Nanobody mutations against a Flavobacteriaceae CI repressor helix-turn-helix protein

The target is a bacteriophage CI repressor helix-turn-helix domain-containing protein from Flavobacteriaceae, possibly just one domain of it: MSTILTVFGLIAQNEGITISALEKQIGASKGVLSRALKNKTDIQTKWLAALVENYPNYNPSWILMGKGPMFKPQTPDDLHPIAEDSSEYQLREKITVLEERIAALKEANEALKESNATLKELKLFLEKRISDLEGE

The binder starts as this nanobody: QVQLQESGGGLVQPGGSLRLSCAASGDTSSIDNLGWYRQSPGKQRELVATIIDDEIQLHVYSVKGRFTISRENAKNAWYLQMNSLKPEDTGVYYCHAILQRGSRSWGQGTQVTVSS

Here is the predicted structure of the unmutated complex.
Amino acid sequence: MSTILTVFGLIAQNEGITISALEKQIGASKGVLSRALKNKTDIQTKWLAALVENYPNYNPSWILMGKGPMFKPQTPDDLHPIAEDSSEYQLREKITVLEERIAALKEANEALKESNATLKELKLFLEKRISDLEGE
Amino acid sequence: QVQLQESGGGLVQPGGSLRLSCAASGDTSSIDNLGWYRQSPGKQRELVATIIDDEIQLHVYSVKGRFTISRENAKNAWYLQMNSLKPEDTGVYYCHAILQRGSRSWGQGTQVTVSS
């Protein structure tokens, strides 16, 4: 089984999600990762790219070659400005994409919180109505 | 719900072997993935190996070729066979199940100490 294919299963386990959930997270059709893992077949490069985009805390060298630690260093020794303009451009682009995803997730989370609060209020109201009707 | 219980830890010399067991009870048919994790002193808990669909065995590079995750279907038990143990393998080993509905369950852990 290829190093790259193995990493999809390891990341799913470490993120605490099923393979089916990982497929959904990276935008893959149902069964794409599951069948590849079972049959030990290659996968398209786009799924590797999607994996890296959705799980940026993982070390790319570990993902691609199984070398080094699983996660990126938390405190990289890069206090000085990034001098390489191509690397800085790529990092700025990634930051922009991640910030957009964070904003979208926060908005969805707030909407779910409001829906849950509304449903809890309705549940309490209905429970009180049932209790009142039964006391009659 | 699924309850997990690890066993088989202990003290072993470098180069030795241990087999850890993870016994599951409750709704074990709902387990989608099971993984073994370890926590070394002063470090965060880290994934060691996982088995997916009770058949696809995956190991992190640091233990590949030395450790083998497996399942015994008849007993609702999972194992981690650890060979060629090194002092850096010392830590508390946990099993962790991911259920089909997305909930998770952890065991209590079993201590593995590799020292001369």
């Amino acid at each position: 089984m290829s190093t790259i294919l193995t990493v999809f299963g390891l990341i799913a386990q470490n993120e605490g999600i099923t393979i089916s959930a990982l497929e959904k997270q990276i935008g893959a059709s149902k069964g794409v990762l599951s069948r590849a893992l079972k049959n030990k077949t290659d996968i398209q490069t786009k799924w590797l790219a999607a994996l890296v985009e959705n799980y940026p805390n993982y070390n790319p060298s570990w993902i691609l070659m199984g070398k080094g630690p699983m996660f990126k260093p938390q405190t990289p020794d890069d206090l000085h400005p990034i001098a390489e303009d191509s690397s800085e451009y790529q990092l700025r682009e990634k930051i922009t994409v991640l910030e957009e995803r964070i904003a979208a997730l926060k908005e969805a989370n707030e909407a779910l919180k409001e829906s849950n609060a509304t449903l809890k209020e309705l549940k309490l109201f209905l429970e009180k109505r049932i209790s009142d009707l039964e006391g009659e | 719900q699924v309850q997990l219980q690890e066993s088989g830890g202990g003290l072993v010399q470098p180069g030795g072997s241990l087999r850890l067991s993870c016994a599951a009870s409750g709704d074990t048919s709902s387990i989608d993935n099971l993984g073994w994790y370890r926590q070394s002193p002063g470090k965060q808990r880290e994934l060691v190996a996982t088995i997916i669909d009770d058949e696809i065995q995956l190991h992190v590079y640091s233990v590949k070729g030395r450790f083998t995750i497996s399942r015994e279907n008849a007993k609702n038990a999972w194992y981690l066979q650890m060979n060629s143990l090194k002092p850096e393998d010392t830590g508390v080993y946990y099993c962790h199940a991911i259920l089909q509905r997305g909930s998770r369950s952890w065991g209590q852990g079993t201590q593995v100490t590799v020292s001369s």

Numbering runs sequentially along each chain. The starting site centers on target Q13, a helix residue that hydrogen bonds with binder Y37, T50 and H96. The binder's CDR2 and framework cover the surface around target L10, while CDR1 and CDR3 meet the target loop from G16 to T18.

All structures and outcomes here come from computational prediction, and none from experiment. Each candidate is compared with its parent, the best design so far.

What follows from T50S with G102N? Binder T50 touches target L10 and hydrogen bonds to Q13, while binder G102 only grazes target G16.

Result: Predicted binding is stronger, and both mutations carry forward. S50 keeps the Q13 bond but loses L10. N102 rests against target I17 and bonds to the T18 backbone, plausibly anchoring CDR3, though neither mutation is tested alone.

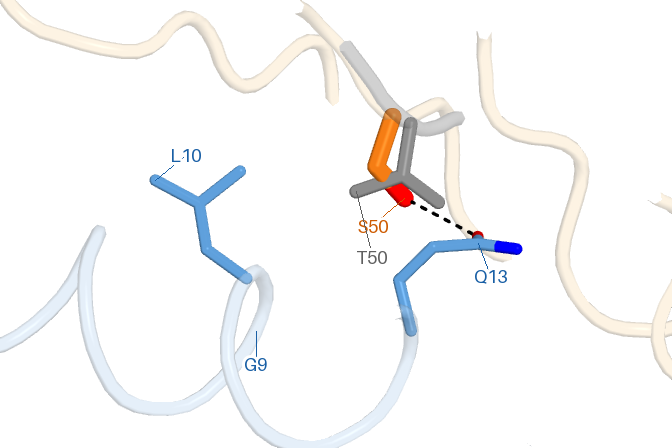
T50S, with the old side chain in gray, the new one in orange, and target G9, L10 and Q13 in blue. Here and below, any dashes link polar atoms that lie close in one sampled model; the description keeps to bonds found in a majority of the models.

How do I56Y and H59Y fare together? In CDR2, I56 lies against target L37 and K38, and H59 skims target T6 and L10.

Result: The candidate comes out far behind in the prediction, so the parent stays. No reliable binding arrangement emerges, leaving no contacts to explain the loss.

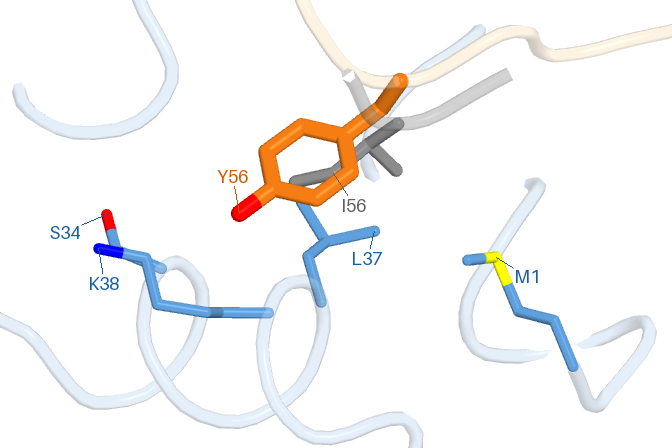
I56Y beside target L37 and K38.

What does H96E do alone? This CDR3 histidine hydrogen bonds to target Q13 through both backbone and side chain.

Result: H96E is expected to enhance affinity and is kept. The glutamate retains only the side-chain bond, while binder R104 gains a bond to the target N14 backbone. Perhaps the new negative charge helps position that arginine.

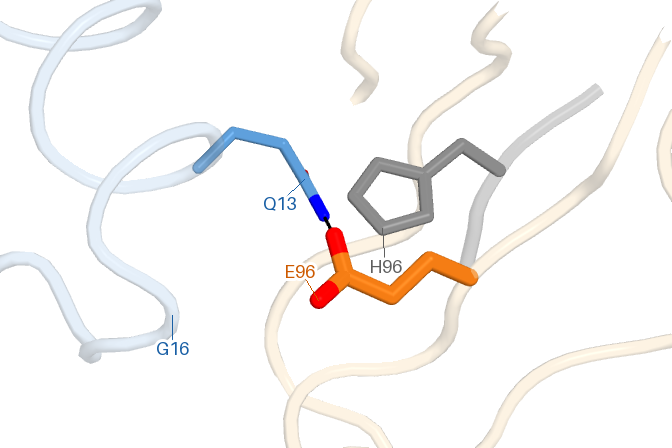
H96E near target Q13 and G16.

Where do I52L, L58F and N102S lead? Binder I52 touches target G9 and I19, binder L58 covers target T6, G9 and L10, and binder N102 meets target I17 and bonds to T18.

Result: The set is predicted to weaken binding and is dropped. L52 loses G9, S102 loses the bond to the T18 side chain, and F58 extends to target M1 and L37. The lost contacts or the larger ring could be responsible.

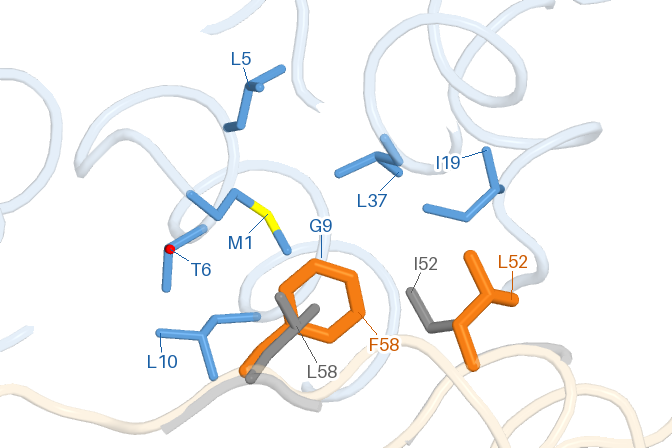
L58F and I52L around target T6, G9, L10 and I19.

What happens with D32N, L34V and E96H? In CDR1, D32 contacts target T18 and L34 brushes target Q13, to which binder E96 hydrogen bonds.

Result: Predicted binding is weaker, and the parent stands. H96 regains its backbone bond to Q13, but binder N33 and R104 lose bonds to the target backbone at I17 and N14, respectively. Those losses may matter, though no single mutation can be blamed.

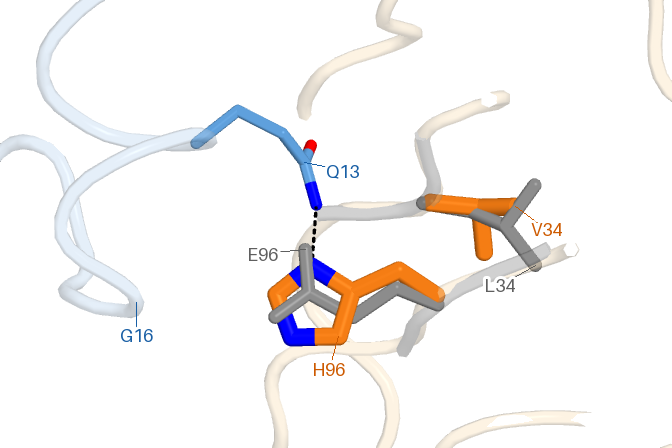
E96H and L34V near target Q13 and G16, with the old binder laid onto the new pose.

What is the effect of L34V by itself? Binder L34 makes only marginal contact with target Q13.

Result: Predicted binding is essentially unchanged, so the parent keeps its leucine. Valine touches Q13 just as lightly. This suggests that the previous loss involves D32N, E96H or the combination.

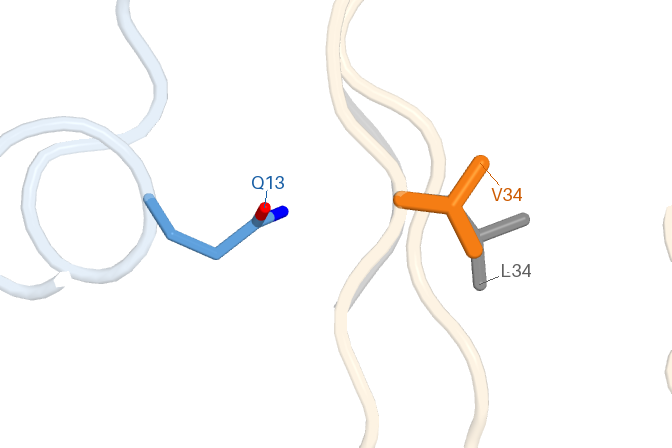
L34V beside target Q13.

How does L58I pair with N102Y? Binder L58 sits on target T6, G9 and L10, while binder N102 touches target I17 and bonds to T18.

Result: The pair is expected to reduce affinity sharply and is discarded. The binder's placement becomes too uncertain to read contacts. Isoleucine's branching or tyrosine's bulk might disrupt the fit.

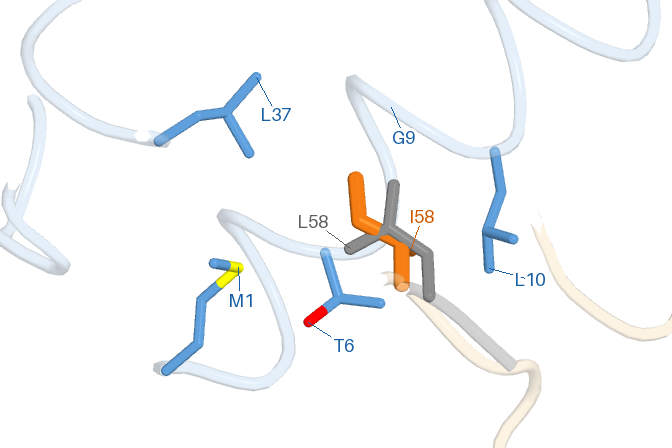
L58I facing target T6, G9 and L10.

What comes of S50T, I98V and R104N? Binder S50 bonds to target Q13. In CDR3, I98 touches target G16 and I17, and R104 lies on G16 and bonds to the target backbone at Q13 and N14.

Result: This candidate comes out ahead in the prediction and becomes the parent. T50 recovers target L10, V98 adds target T18, and binder N33 gains a bond to Q13, although N104 gives up the arginine's bonds. Smaller side chains may let CDR3 settle closer, but the credit cannot be divided.

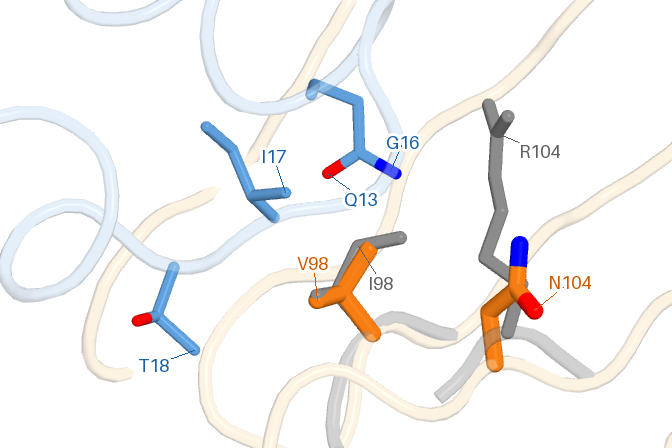
I98V and R104N by target Q13, G16, I17 and T18, with the old binder laid onto the new pose.

What about D32N, E55W and E96Y? Binder D32 touches target T18, binder E55 grazes target K38, and binder E96 bonds to target Q13 through backbone and side chain.

Result: Together they are predicted to weaken binding, and none is kept. N32 still meets T18 and W55 leans on K38, but Y96 lacks the side-chain bond to Q13. Binder L34 and G35 also lose backbone bonds to Q13, suggesting that the tyrosine disturbs this polar cluster.

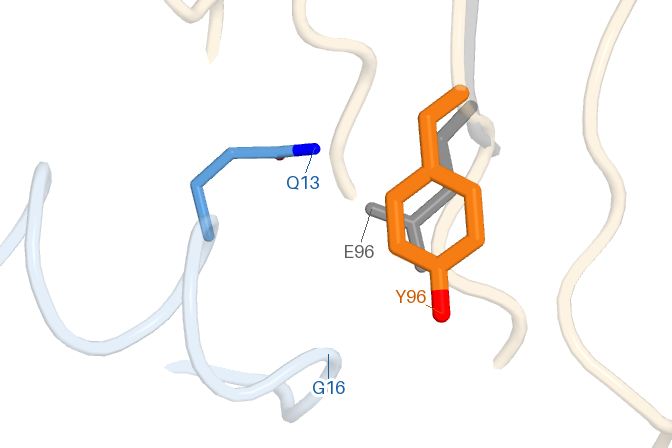
E96Y near target Q13 and G16.

How do L34V, E96H and S103L act together? Binder L34 and E96 both hydrogen bond to target Q13 in this parent, while S103 in CDR3 has no consistent target contact.

Result: Predicted binding is stronger, and all three carry forward. V34 and H96 preserve their Q13 bonds, and L103 reaches target helix residues A104 and L105. This added hydrophobic contact is the likeliest cause, since L34V is neutral and histidine trails glutamate in earlier backgrounds, but S103L is not isolated.

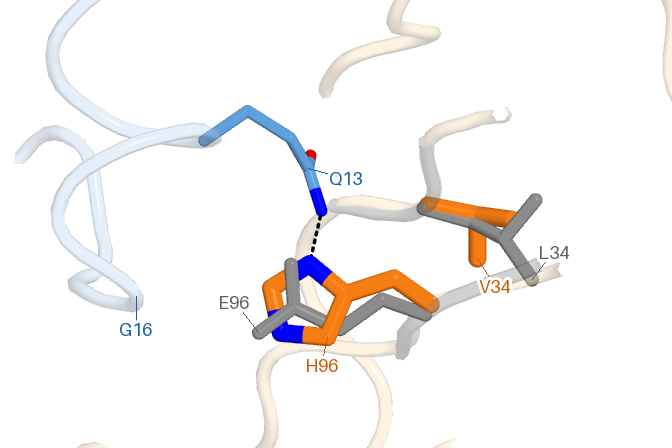
E96H and L34V beside target Q13 and G16, with the old binder laid onto the new pose.

What does L58F do on its own? Binder L58 now rests on target M1, T6 and G9.

Result: Predicted binding is much weaker, so leucine stays. F58 adds target L5, L10 and L37, while binder Y61 loses target G66. The rigid ring may be too large for this spot: touching more residues need not mean fitting better.

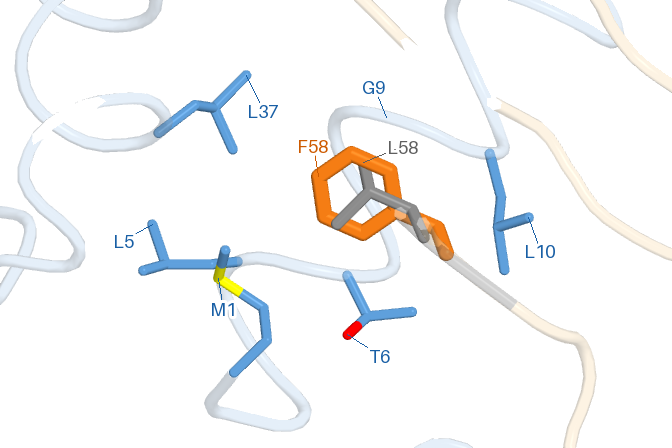
L58F among target M1, L5, T6, G9, L10 and L37.

What follows from G35R? This CDR1 glycine lies just within reach of target Q13.

Result: G35R falls far behind in the prediction and is rejected. No dependable complex emerges, but a long, charged side chain plausibly has no room so close to the center of the interface.

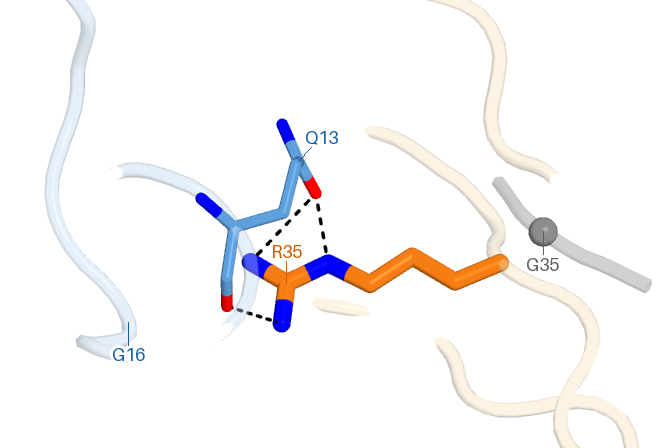
G35R near target Q13 and G16.

How does D32G fare? Binder D32 lies against target T18.

Result: The prediction is about level, and the parent remains. G32 makes no lasting contact with the target, so the aspartate's contact probably contributes little.

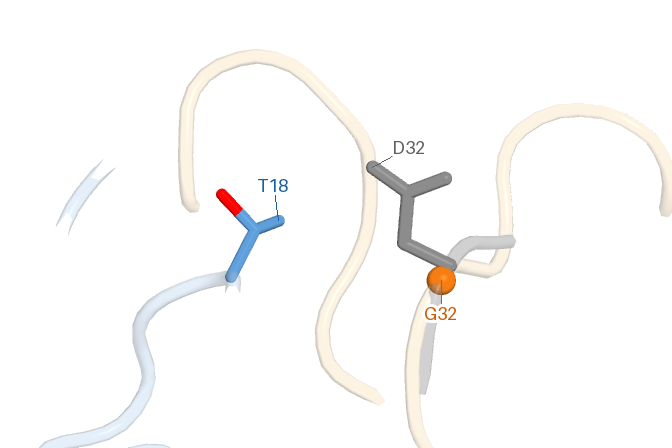
D32G beside target T18.

What happens with T50H and H96N? Both binder residues hydrogen bond to target Q13, and T50 also touches target L10.

Result: A large drop in affinity is expected, and neither mutation is kept. The complex is too uncertain to show why, though changing two partners of Q13 at once could upset its hydrogen bonding.

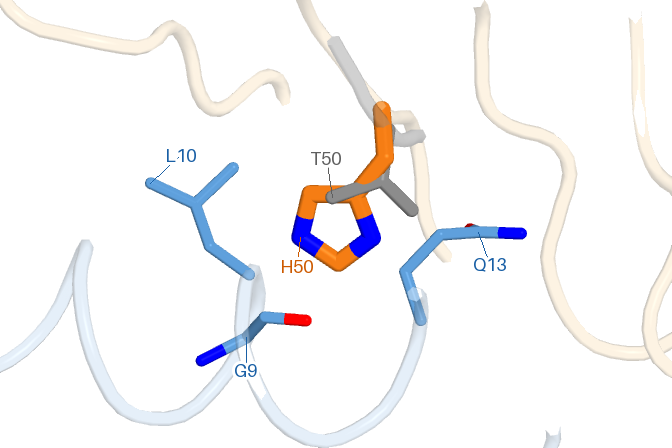
T50H facing target G9, L10 and Q13.

Where do I56Y and N102F lead? Binder I56 touches target L37 and K38. Binder N102 contacts target I17 and bonds to target T18 and R101.

Result: The candidate comes out behind in the prediction, leaving the parent in place. Y56 keeps the same neighbors, but F102 has no stable contact. Phenylalanine's side chain cannot replace the amide's hydrogen bonding, a plausible cause, although Y56 may contribute.

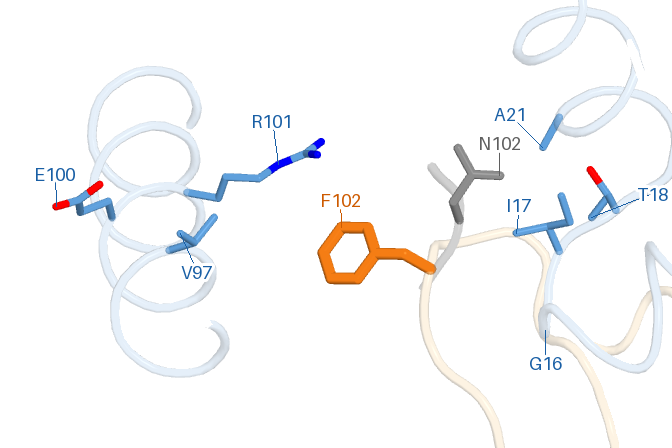
N102F near target I17, T18 and R101.

What do E55G, L58E and R101S do? Binder E55 skims target K38, and binder L58 covers target M1, T6 and G9. In CDR3, R101 touches target A104 and forms a salt bridge with target E107.

Result: They are predicted to weaken binding greatly, and the parent stands. G55 and S101 make no consistent contact, while E58 touches target T6 and L10. Losing the salt bridge and placing a charge on a largely nonpolar surface are both likely costs.

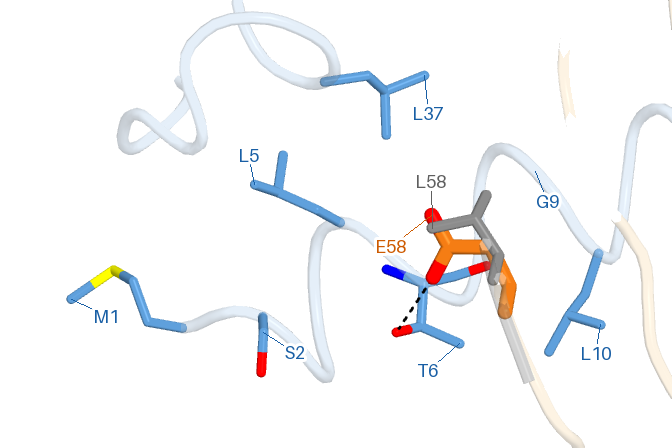
L58E among target M1, T6, G9 and L10.

The best design overall carries L34V, I98V, G102N, S103L and R104N, with T50 and H96 restored. Its interface is confidently modelled, and its predicted binding is far stronger than at the start: QVQLQESGGGLVQPGGSLRLSCAASGDTSSIDNVGWYRQSPGKQRELVATIIDDEIQLHVYSVKGRFTISRENAKNAWYLQMNSLKPEDTGVYYCHAVLQRNLNSWGQGTQVTVSS

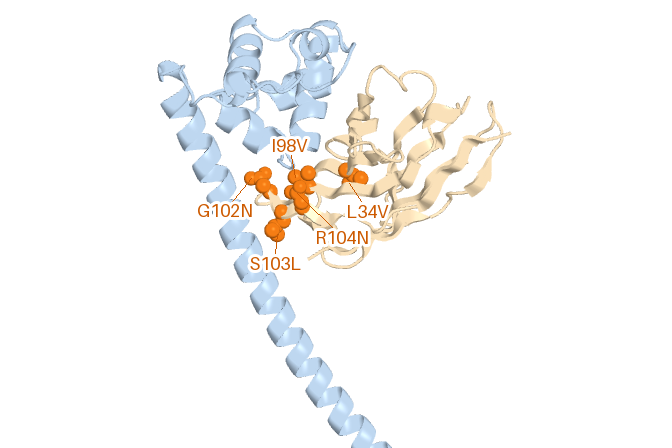
The final complex, with the target in pale blue, the binder in pale orange, and side chains that differ from the start as orange spheres.

The predictions favor a binder that surrounds target Q13 with hydrogen bonds, using N33, Y37, a small hydroxyl side chain at 50, and histidine or glutamate at 96, with glycine kept at 35. Beside this polar center, aliphatic side chains at binder 47, 52, 56, 58 and 60 cover the surface around target G9, L10 and L37, with leucine preferred at 58. Binder position 32 appears to matter little.

In CDR3, the favored combination has valine at 98 and asparagines at 102 and 104 along the target loop from G16 to T18, leucine at 103 on target A104 and L105, and arginine at 101 opposite target E107. The clearest things to avoid are phenylalanine at 58 and arginine at 35. Aromatic residues at 56 or 102, tyrosine at 96, histidine at 50 and glutamate at 58 also look unfavorable, though each appears only alongside other mutations.